# Reshaping a nanobody against an archaeal core-binding domain

The target was an archaeal protein containing a core-binding (CB) domain, and the sequence used may represent just one domain of it.

Target sequence: MVSIIDKFLLELKINGTAEKTLTDYSRFLKNINKFKSLEKWDKTDVNRYIMEMHNERSTGTVEICKVRLKRFFTWAGKSELISHLNT

Starting nanobody (VHH) sequence: QVQLVETGGGLVQPGGSLRLSCTASGFTIRTYATRWVRQAPGKGLEWLSGIAMGSDFTTYADSVKGRFTISRDNAKNTLYLQMNSLQPDDTAVYFCAADLMLLDRGGRIVEIKEYWGQGTQVTVSS

The site was mostly helical, centred on target residues R71 to L81, with a short loop at G77 and K78. It offered both an aromatic surface, target W75, and charged groups such as target R71 and E80. The starting binder reached it with all three complementarity-determining regions (CDRs) and with framework residues V37, W47 and W116. Numbering runs sequentially along each chain and follows no antibody scheme.

All structures and outcomes here were computed predictions, not measurements. Each trial made one or more replacements in the template, meaning the best design up to that point. Residues belong to the binder unless marked as the target's.

## Trial 1

Introducing M53→E, D99→N and M101→F sharply lowered the predicted affinity. In the template, M53 in CDR2 lay against target W75, while in CDR3, D99 hydrogen-bonded to target S79 and M101 covered target R71, T74 and W75. The variant could not be placed reliably, and no single replacement could be blamed.

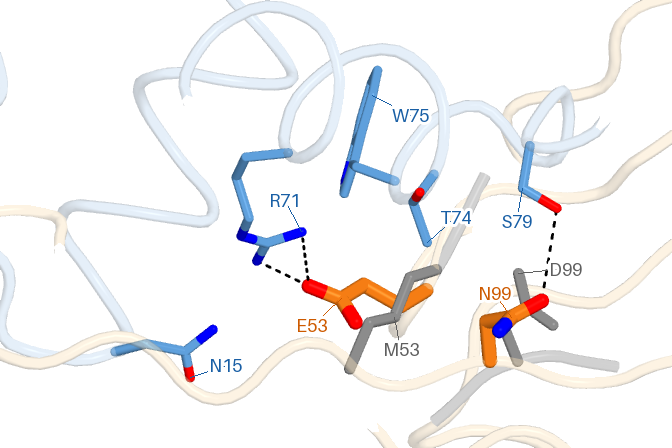
M53→E and D99→N, with old side chains in gray, new ones in orange, and target residues including W75 and S79 in blue. Dashes in these pictures mark polar contacts in a single prediction; the text follows the consensus of the predictions, so the two can differ.

## Trial 2

With G107→I and I112→T in CDR3, the binder was predicted to bind more loosely. The backbone of G107 had hydrogen-bonded to target R71, and I112 had rested on target T74. Restricting a flexible glycine or shrinking a nonpolar contact might have hurt, but no dependable pose emerged to distinguish these ideas.

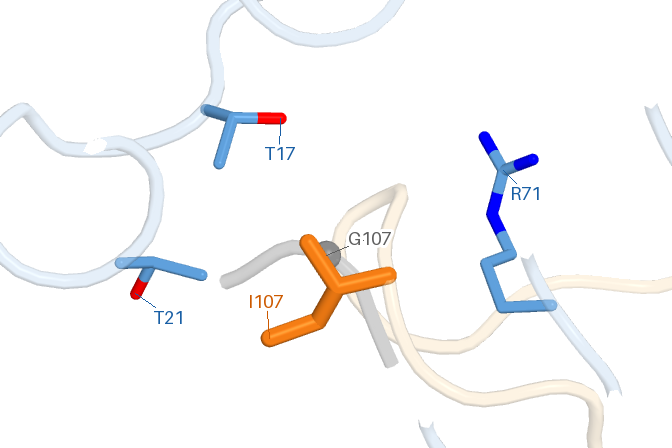
G107→I with target T17, T21 and R71.

## Trial 3

Predicted binding for R35→L, A52→L and I109→E was far worse than the template's. R35 in CDR1 had formed a salt bridge with target E80, A52 in CDR2 had sat against target W75 and A76, and I109 in CDR3 had leaned on target R71. Charge and bulk changed together, and the variant's placement was uncertain.

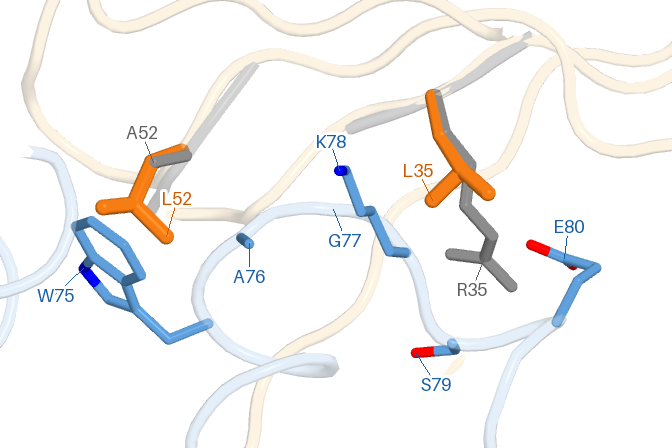
A52→L and R35→L, overlaid on the template's pose, with target W75 through E80.

## Trial 4

With R35→L alone, the modelled association deteriorated greatly. Arginine had touched target G77 and paired with the negative charge of target E80. Leucine is shorter and uncharged, so losing that pairing was a plausible cause, although the variant gave no trustworthy structure.

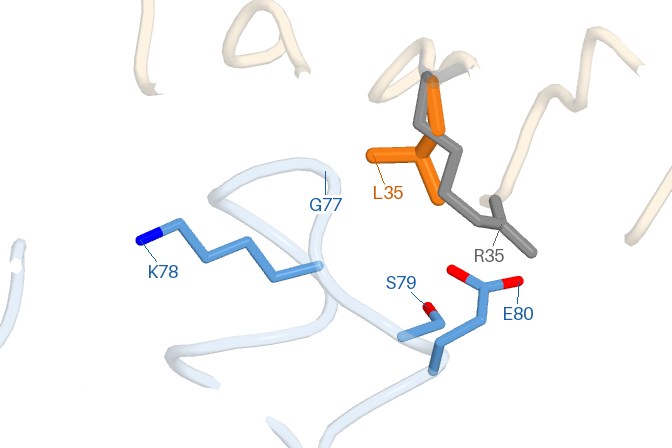
R35→L, overlaid on the template's pose, with target G77 through E80.

## Trial 5

The M101→Q variant was predicted to bind much worse. Methionine had lain across target R71, T74 and W75. Glutamine has a similar reach but ends in a polar amide, suggesting that this spot preferred a nonpolar side chain. Its own contacts could not be established.

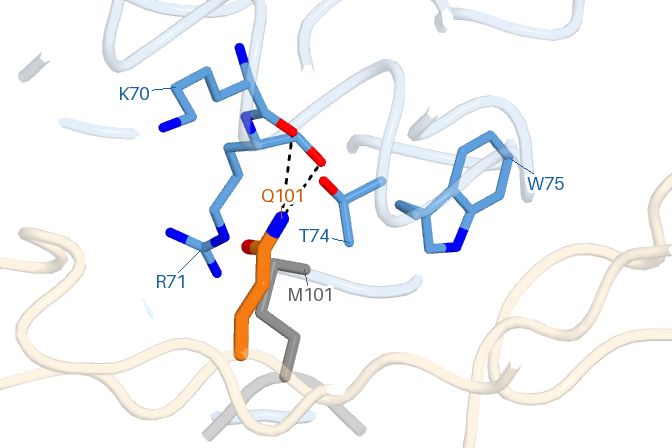
M101→Q with target K70, R71, T74 and W75.

## Trial 6

Introducing M101→L and G106→F into CDR3 raised the predicted affinity, and both entered the template. L101 kept target R71 and T74, exchanged target W75 for K70, and added a backbone hydrogen bond to target R71. F106 only grazed target T21, as glycine had.

Nearby, L103 gained target Y25, R105 made a backbone hydrogen bond to target T21, I109 moved from target R71 to V67, and G107 lost its bond to target R71. The loop may have settled more favorably, but neither replacement was tested alone.

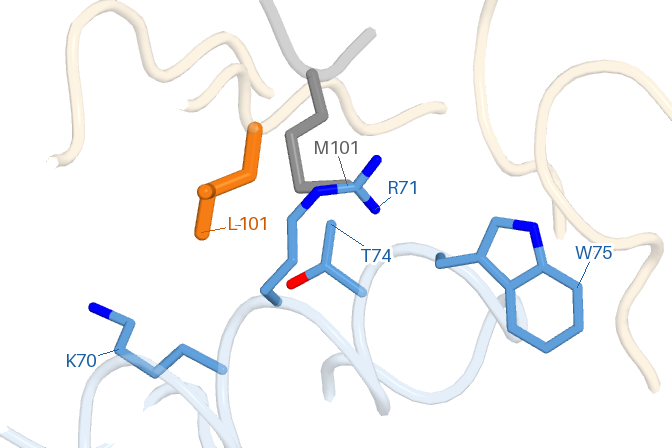
M101→L with target K70, R71, T74 and W75.

## Trial 7

Once S55→T was made in CDR2, the binder was predicted to bind more tightly, and this became the template. Serine had made no consistent contact, whereas threonine brushed target W75. Its extra methyl group may have helped, though so faint a contact hardly explained the gain.

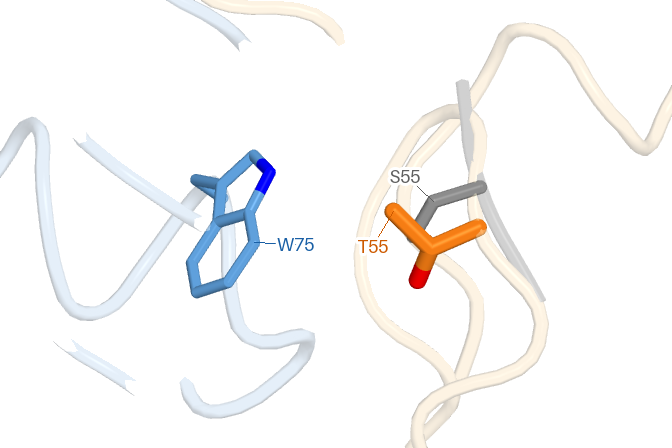
S55→T with target W75.

## Trial 8

Computed binding for D99→Y and L103→D fell far below the template's. D99 had touched target T74 and hydrogen-bonded to target S79, while L103 had rested on target Y25 and R71. No reliable pose resulted. Tyrosine may have crowded the first spot, or aspartate may have removed useful nonpolar contact at the second.

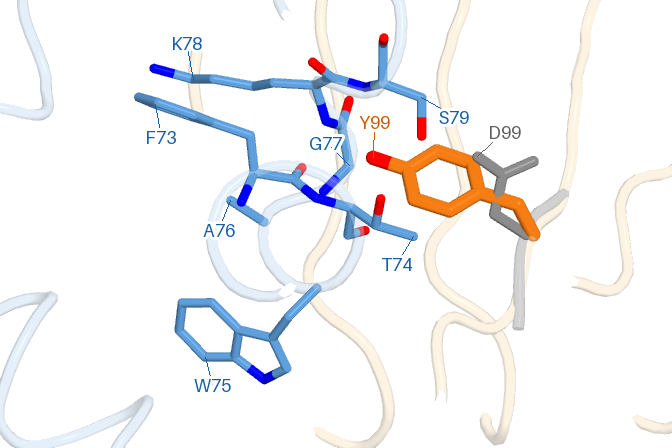
D99→Y, overlaid on the template's pose, with target F73 through S79.

## Trial 9

With R35→T, the predicted association weakened severely, and the binder had no well-defined placement. Threonine is polar but cannot replace arginine's salt bridge to target E80. Together with the leucine result, this pointed to a need for length, positive charge or both.

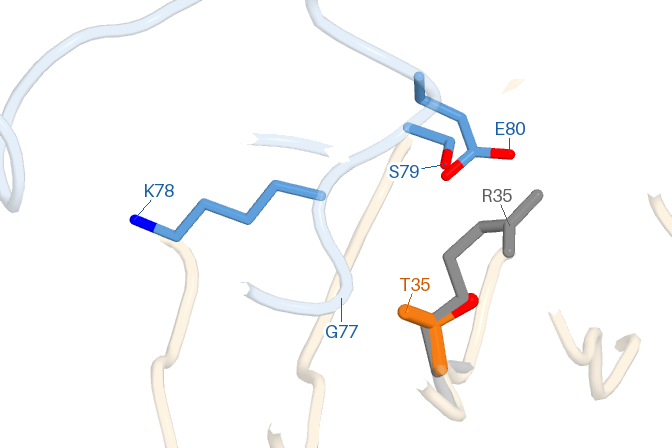
R35→T, overlaid on the template's pose, with target G77 through E80.

## Trial 10

The A52→D variant was expected to bind far worse. Alanine's methyl group had nestled against target W75 and A76. A larger, charged group would probably be hard to accommodate and strip of water there, although the variant's structure was too uncertain to show this.

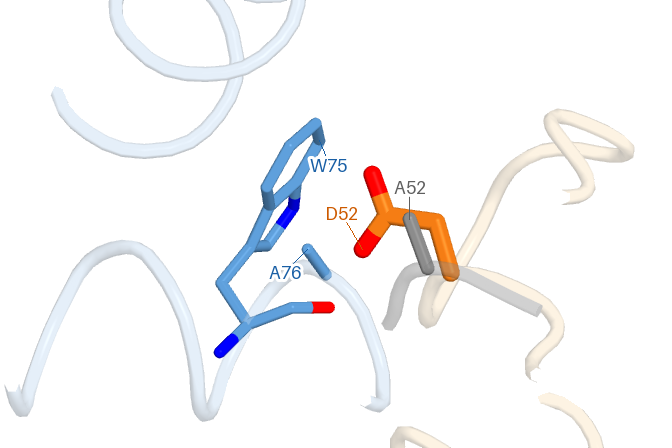
A52→D, overlaid on the template's pose, with target W75 and A76.

## Trial 11

Introducing M53→Q, L103→F and E114→H greatly raised the predicted affinity, and all three were carried forward. Q53 preserved the packing and backbone hydrogen bonds with target W75, and it hydrogen-bonded to target E11, which methionine had merely rested against. F103 lay on target L12 and N15, whereas leucine had met target Y25 and R71. Position 114 in CDR3 had no lasting contact before or after.

The pose shifted as well. W47 gained target L81, L101 gained target W75, and G107 made a backbone hydrogen bond to target T17, while backbone bonds from L101 to target R71 and from R105 to target A18 disappeared. An amide beside an acid and a ring against a leucine both made chemical sense, but the credit could not be divided.

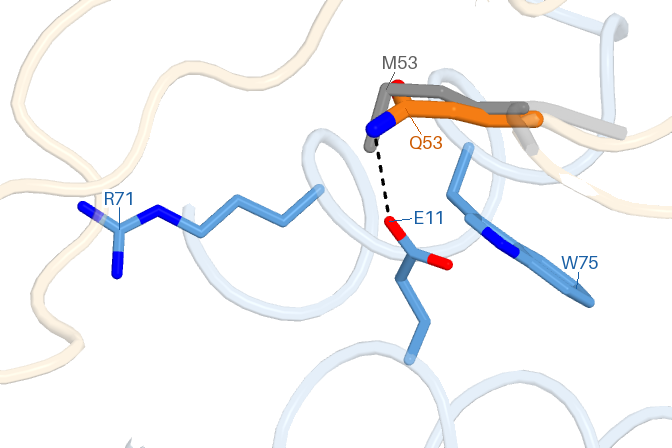
M53→Q with target E11, R71 and W75.

## Trial 12

Once T34→H, T59→Y and L101→W were made, the modelled binding became much looser. T34 in CDR1 had skimmed target G77, T59 in CDR2 had leaned on target K78, and L101 had fitted against target T74 and W75. All three grew into rings, so crowding was plausible, but no convincing pose confirmed it.

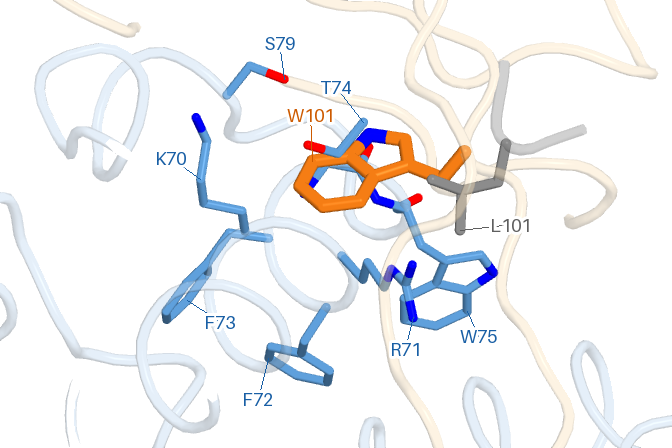
L101→W, overlaid on the template's pose, with target residues including R71, T74 and W75.

## Trial 13

Predicted binding for T34→N was far poorer than the template's. Both side chains only skimmed target G77, yet neighboring R35 lost its salt bridge and packing with target E80, and framework V37 lost the same partner. Position 34 therefore seemed to act indirectly, perhaps by supporting the local fold.

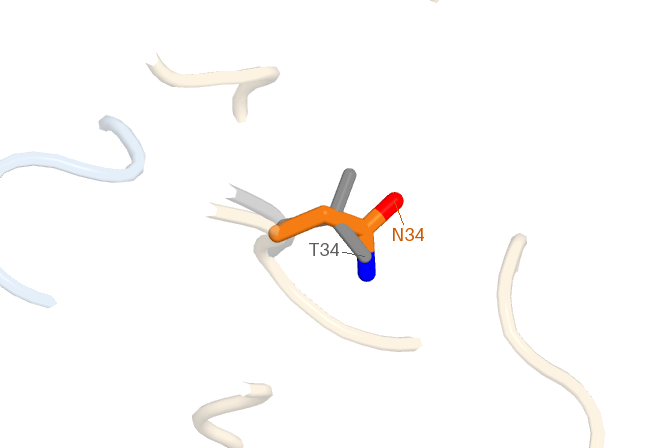
T34→N, with no target residue close enough to be drawn.

## Trial 14

With Q53→G, the computed association deteriorated sharply, leaving no credible pose. Glycine removed the side chain that had reached target E11 and lain on target W75. It could in principle keep the backbone hydrogen bonds, but lost packing and added flexibility probably worked against them.

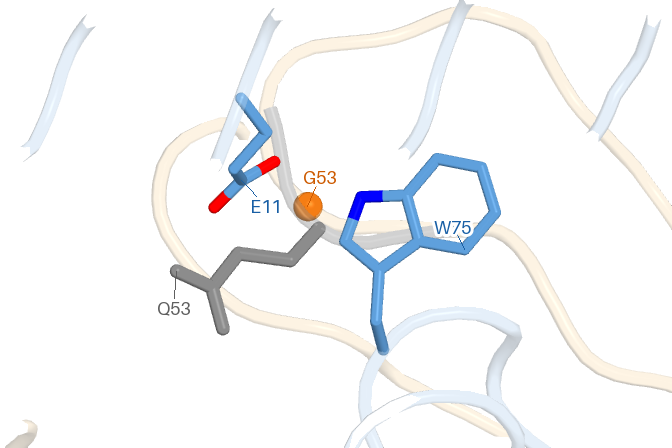
Q53→G with target E11 and W75.

## Trial 15

The variant with T34→V and F103→L was predicted to bind much worse. V34 still grazed target G77, but L103 met target R71 in place of L12 and N15. L101 lost target W75, and the backbone hydrogen bonds from G107 to target T17 and from I109 to target R71 vanished. These changes clustered in CDR3, though V34 could also have contributed.

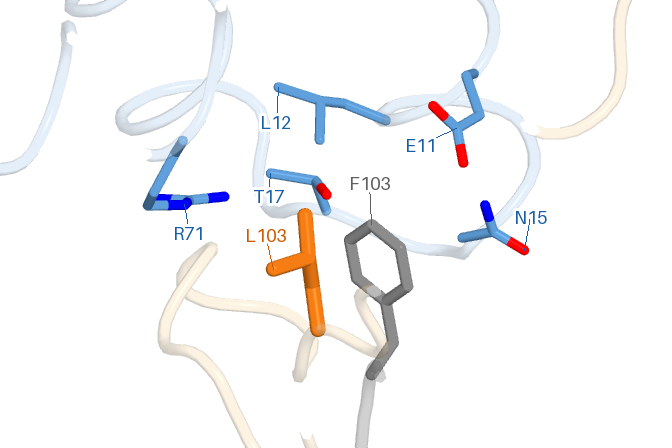
F103→L with target E11, L12, N15, T17 and R71.

## Trial 16

Introducing D99→M greatly lowered the predicted affinity. Aspartate had touched target T74 and hydrogen-bonded to target S79, a role for which the longer, nonpolar methionine seemed poorly suited. As with every other variant at this position, the binder could not be placed with confidence.

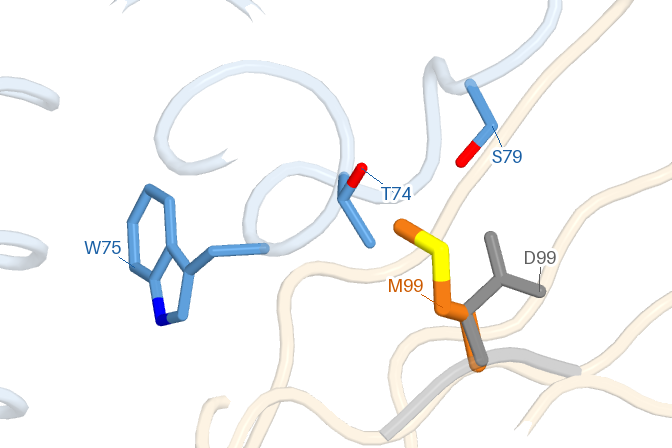
D99→M, overlaid on the template's pose, with target T74, W75 and S79.

## Trial 17

Once Q53→M, F103→L and F106→G restored three starting residues, the binder was predicted to bind more loosely. M53 held target W75 but lacked the hydrogen bond to target E11. L103 left target L12 and N15 for Y25 and R71, and G106 made a backbone hydrogen bond to target T21, whereas phenylalanine had brushed target G16.

L101 swung from target W75 to K70 and R71, W47 lost target L81, and F57 lost target E39. The contacts partly resembled the earlier arrangement, which apparently suited the target less well.

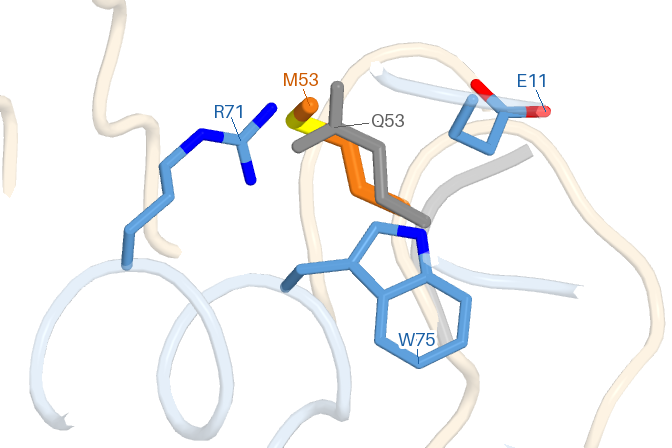
Q53→M with target E11, R71 and W75.

## Trial 18

Modelled binding for L101→I was far weaker than the template's. Isoleucine kept target T74 but traded target W75 for R71. Q53 lost its hydrogen bond to target E11, and F103 moved from target L12 and N15 to R71. New contacts from T55 to target E11 and from R105 to target A18 did not compensate. Because the two side chains are isomers, branching next to the backbone probably disturbed the fit.

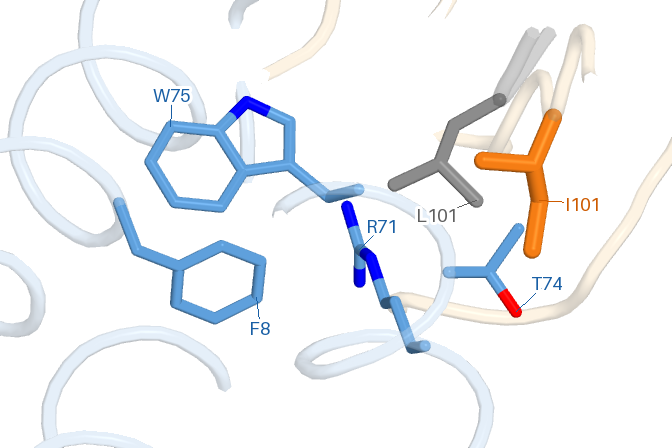
L101→I with target F8, R71, T74 and W75.

## The resulting design and the target's preferences

The best design came from trial 11. It carried M53→Q, S55→T, M101→L, L103→F, G106→F and E114→H, had a confidently modelled interface, and was predicted to bind far better than the starting nanobody.

Final sequence: QVQLVETGGGLVQPGGSLRLSCTASGFTIRTYATRWVRQAPGKGLEWLSGIAQGTDFTTYADSVKGRFTISRDNAKNTLYLQMNSLQPDDTAVYFCAADLLLFDRFGRIVEIKHYWGQGTQVTVSS

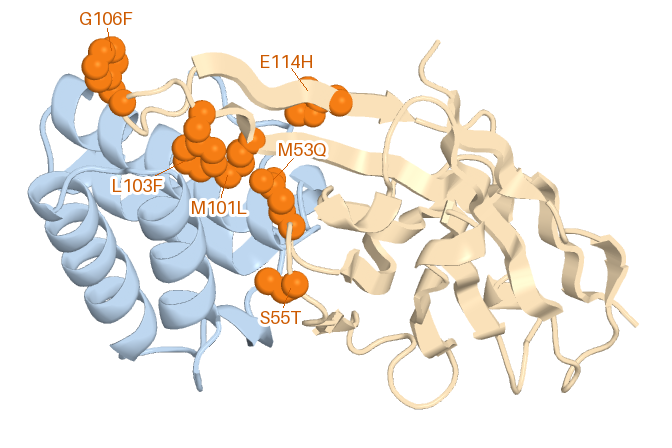
The whole final complex, with the target in pale blue, the binder in pale orange and side chains that differ from the start as orange spheres.

The predictions favored a binder that gripped both target E80 and target W75. Around target E80, they favored a long, positive R35, accompanied by framework V37, W47 and W116, with threonine retained at position 34. Around target W75, they favored a small A52, a nonpolar L101 of the appropriate shape, and a residue at 53 that combined packing with backbone hydrogen bonds. A short, acidic D99 suited target S79.

The best combination also placed the amide of Q53 at target E11 and the ring of F103 on target L12 and N15, although these arrived together. T55 helped despite minimal contact, while the separate value of F106 and H114 remained unknown.

The predictions disfavored shorter neutral residues at 35, aspartate at 52, glycine at 53, methionine at 99, asparagine at 34, and polar glutamine or β-branched isoleucine at 101.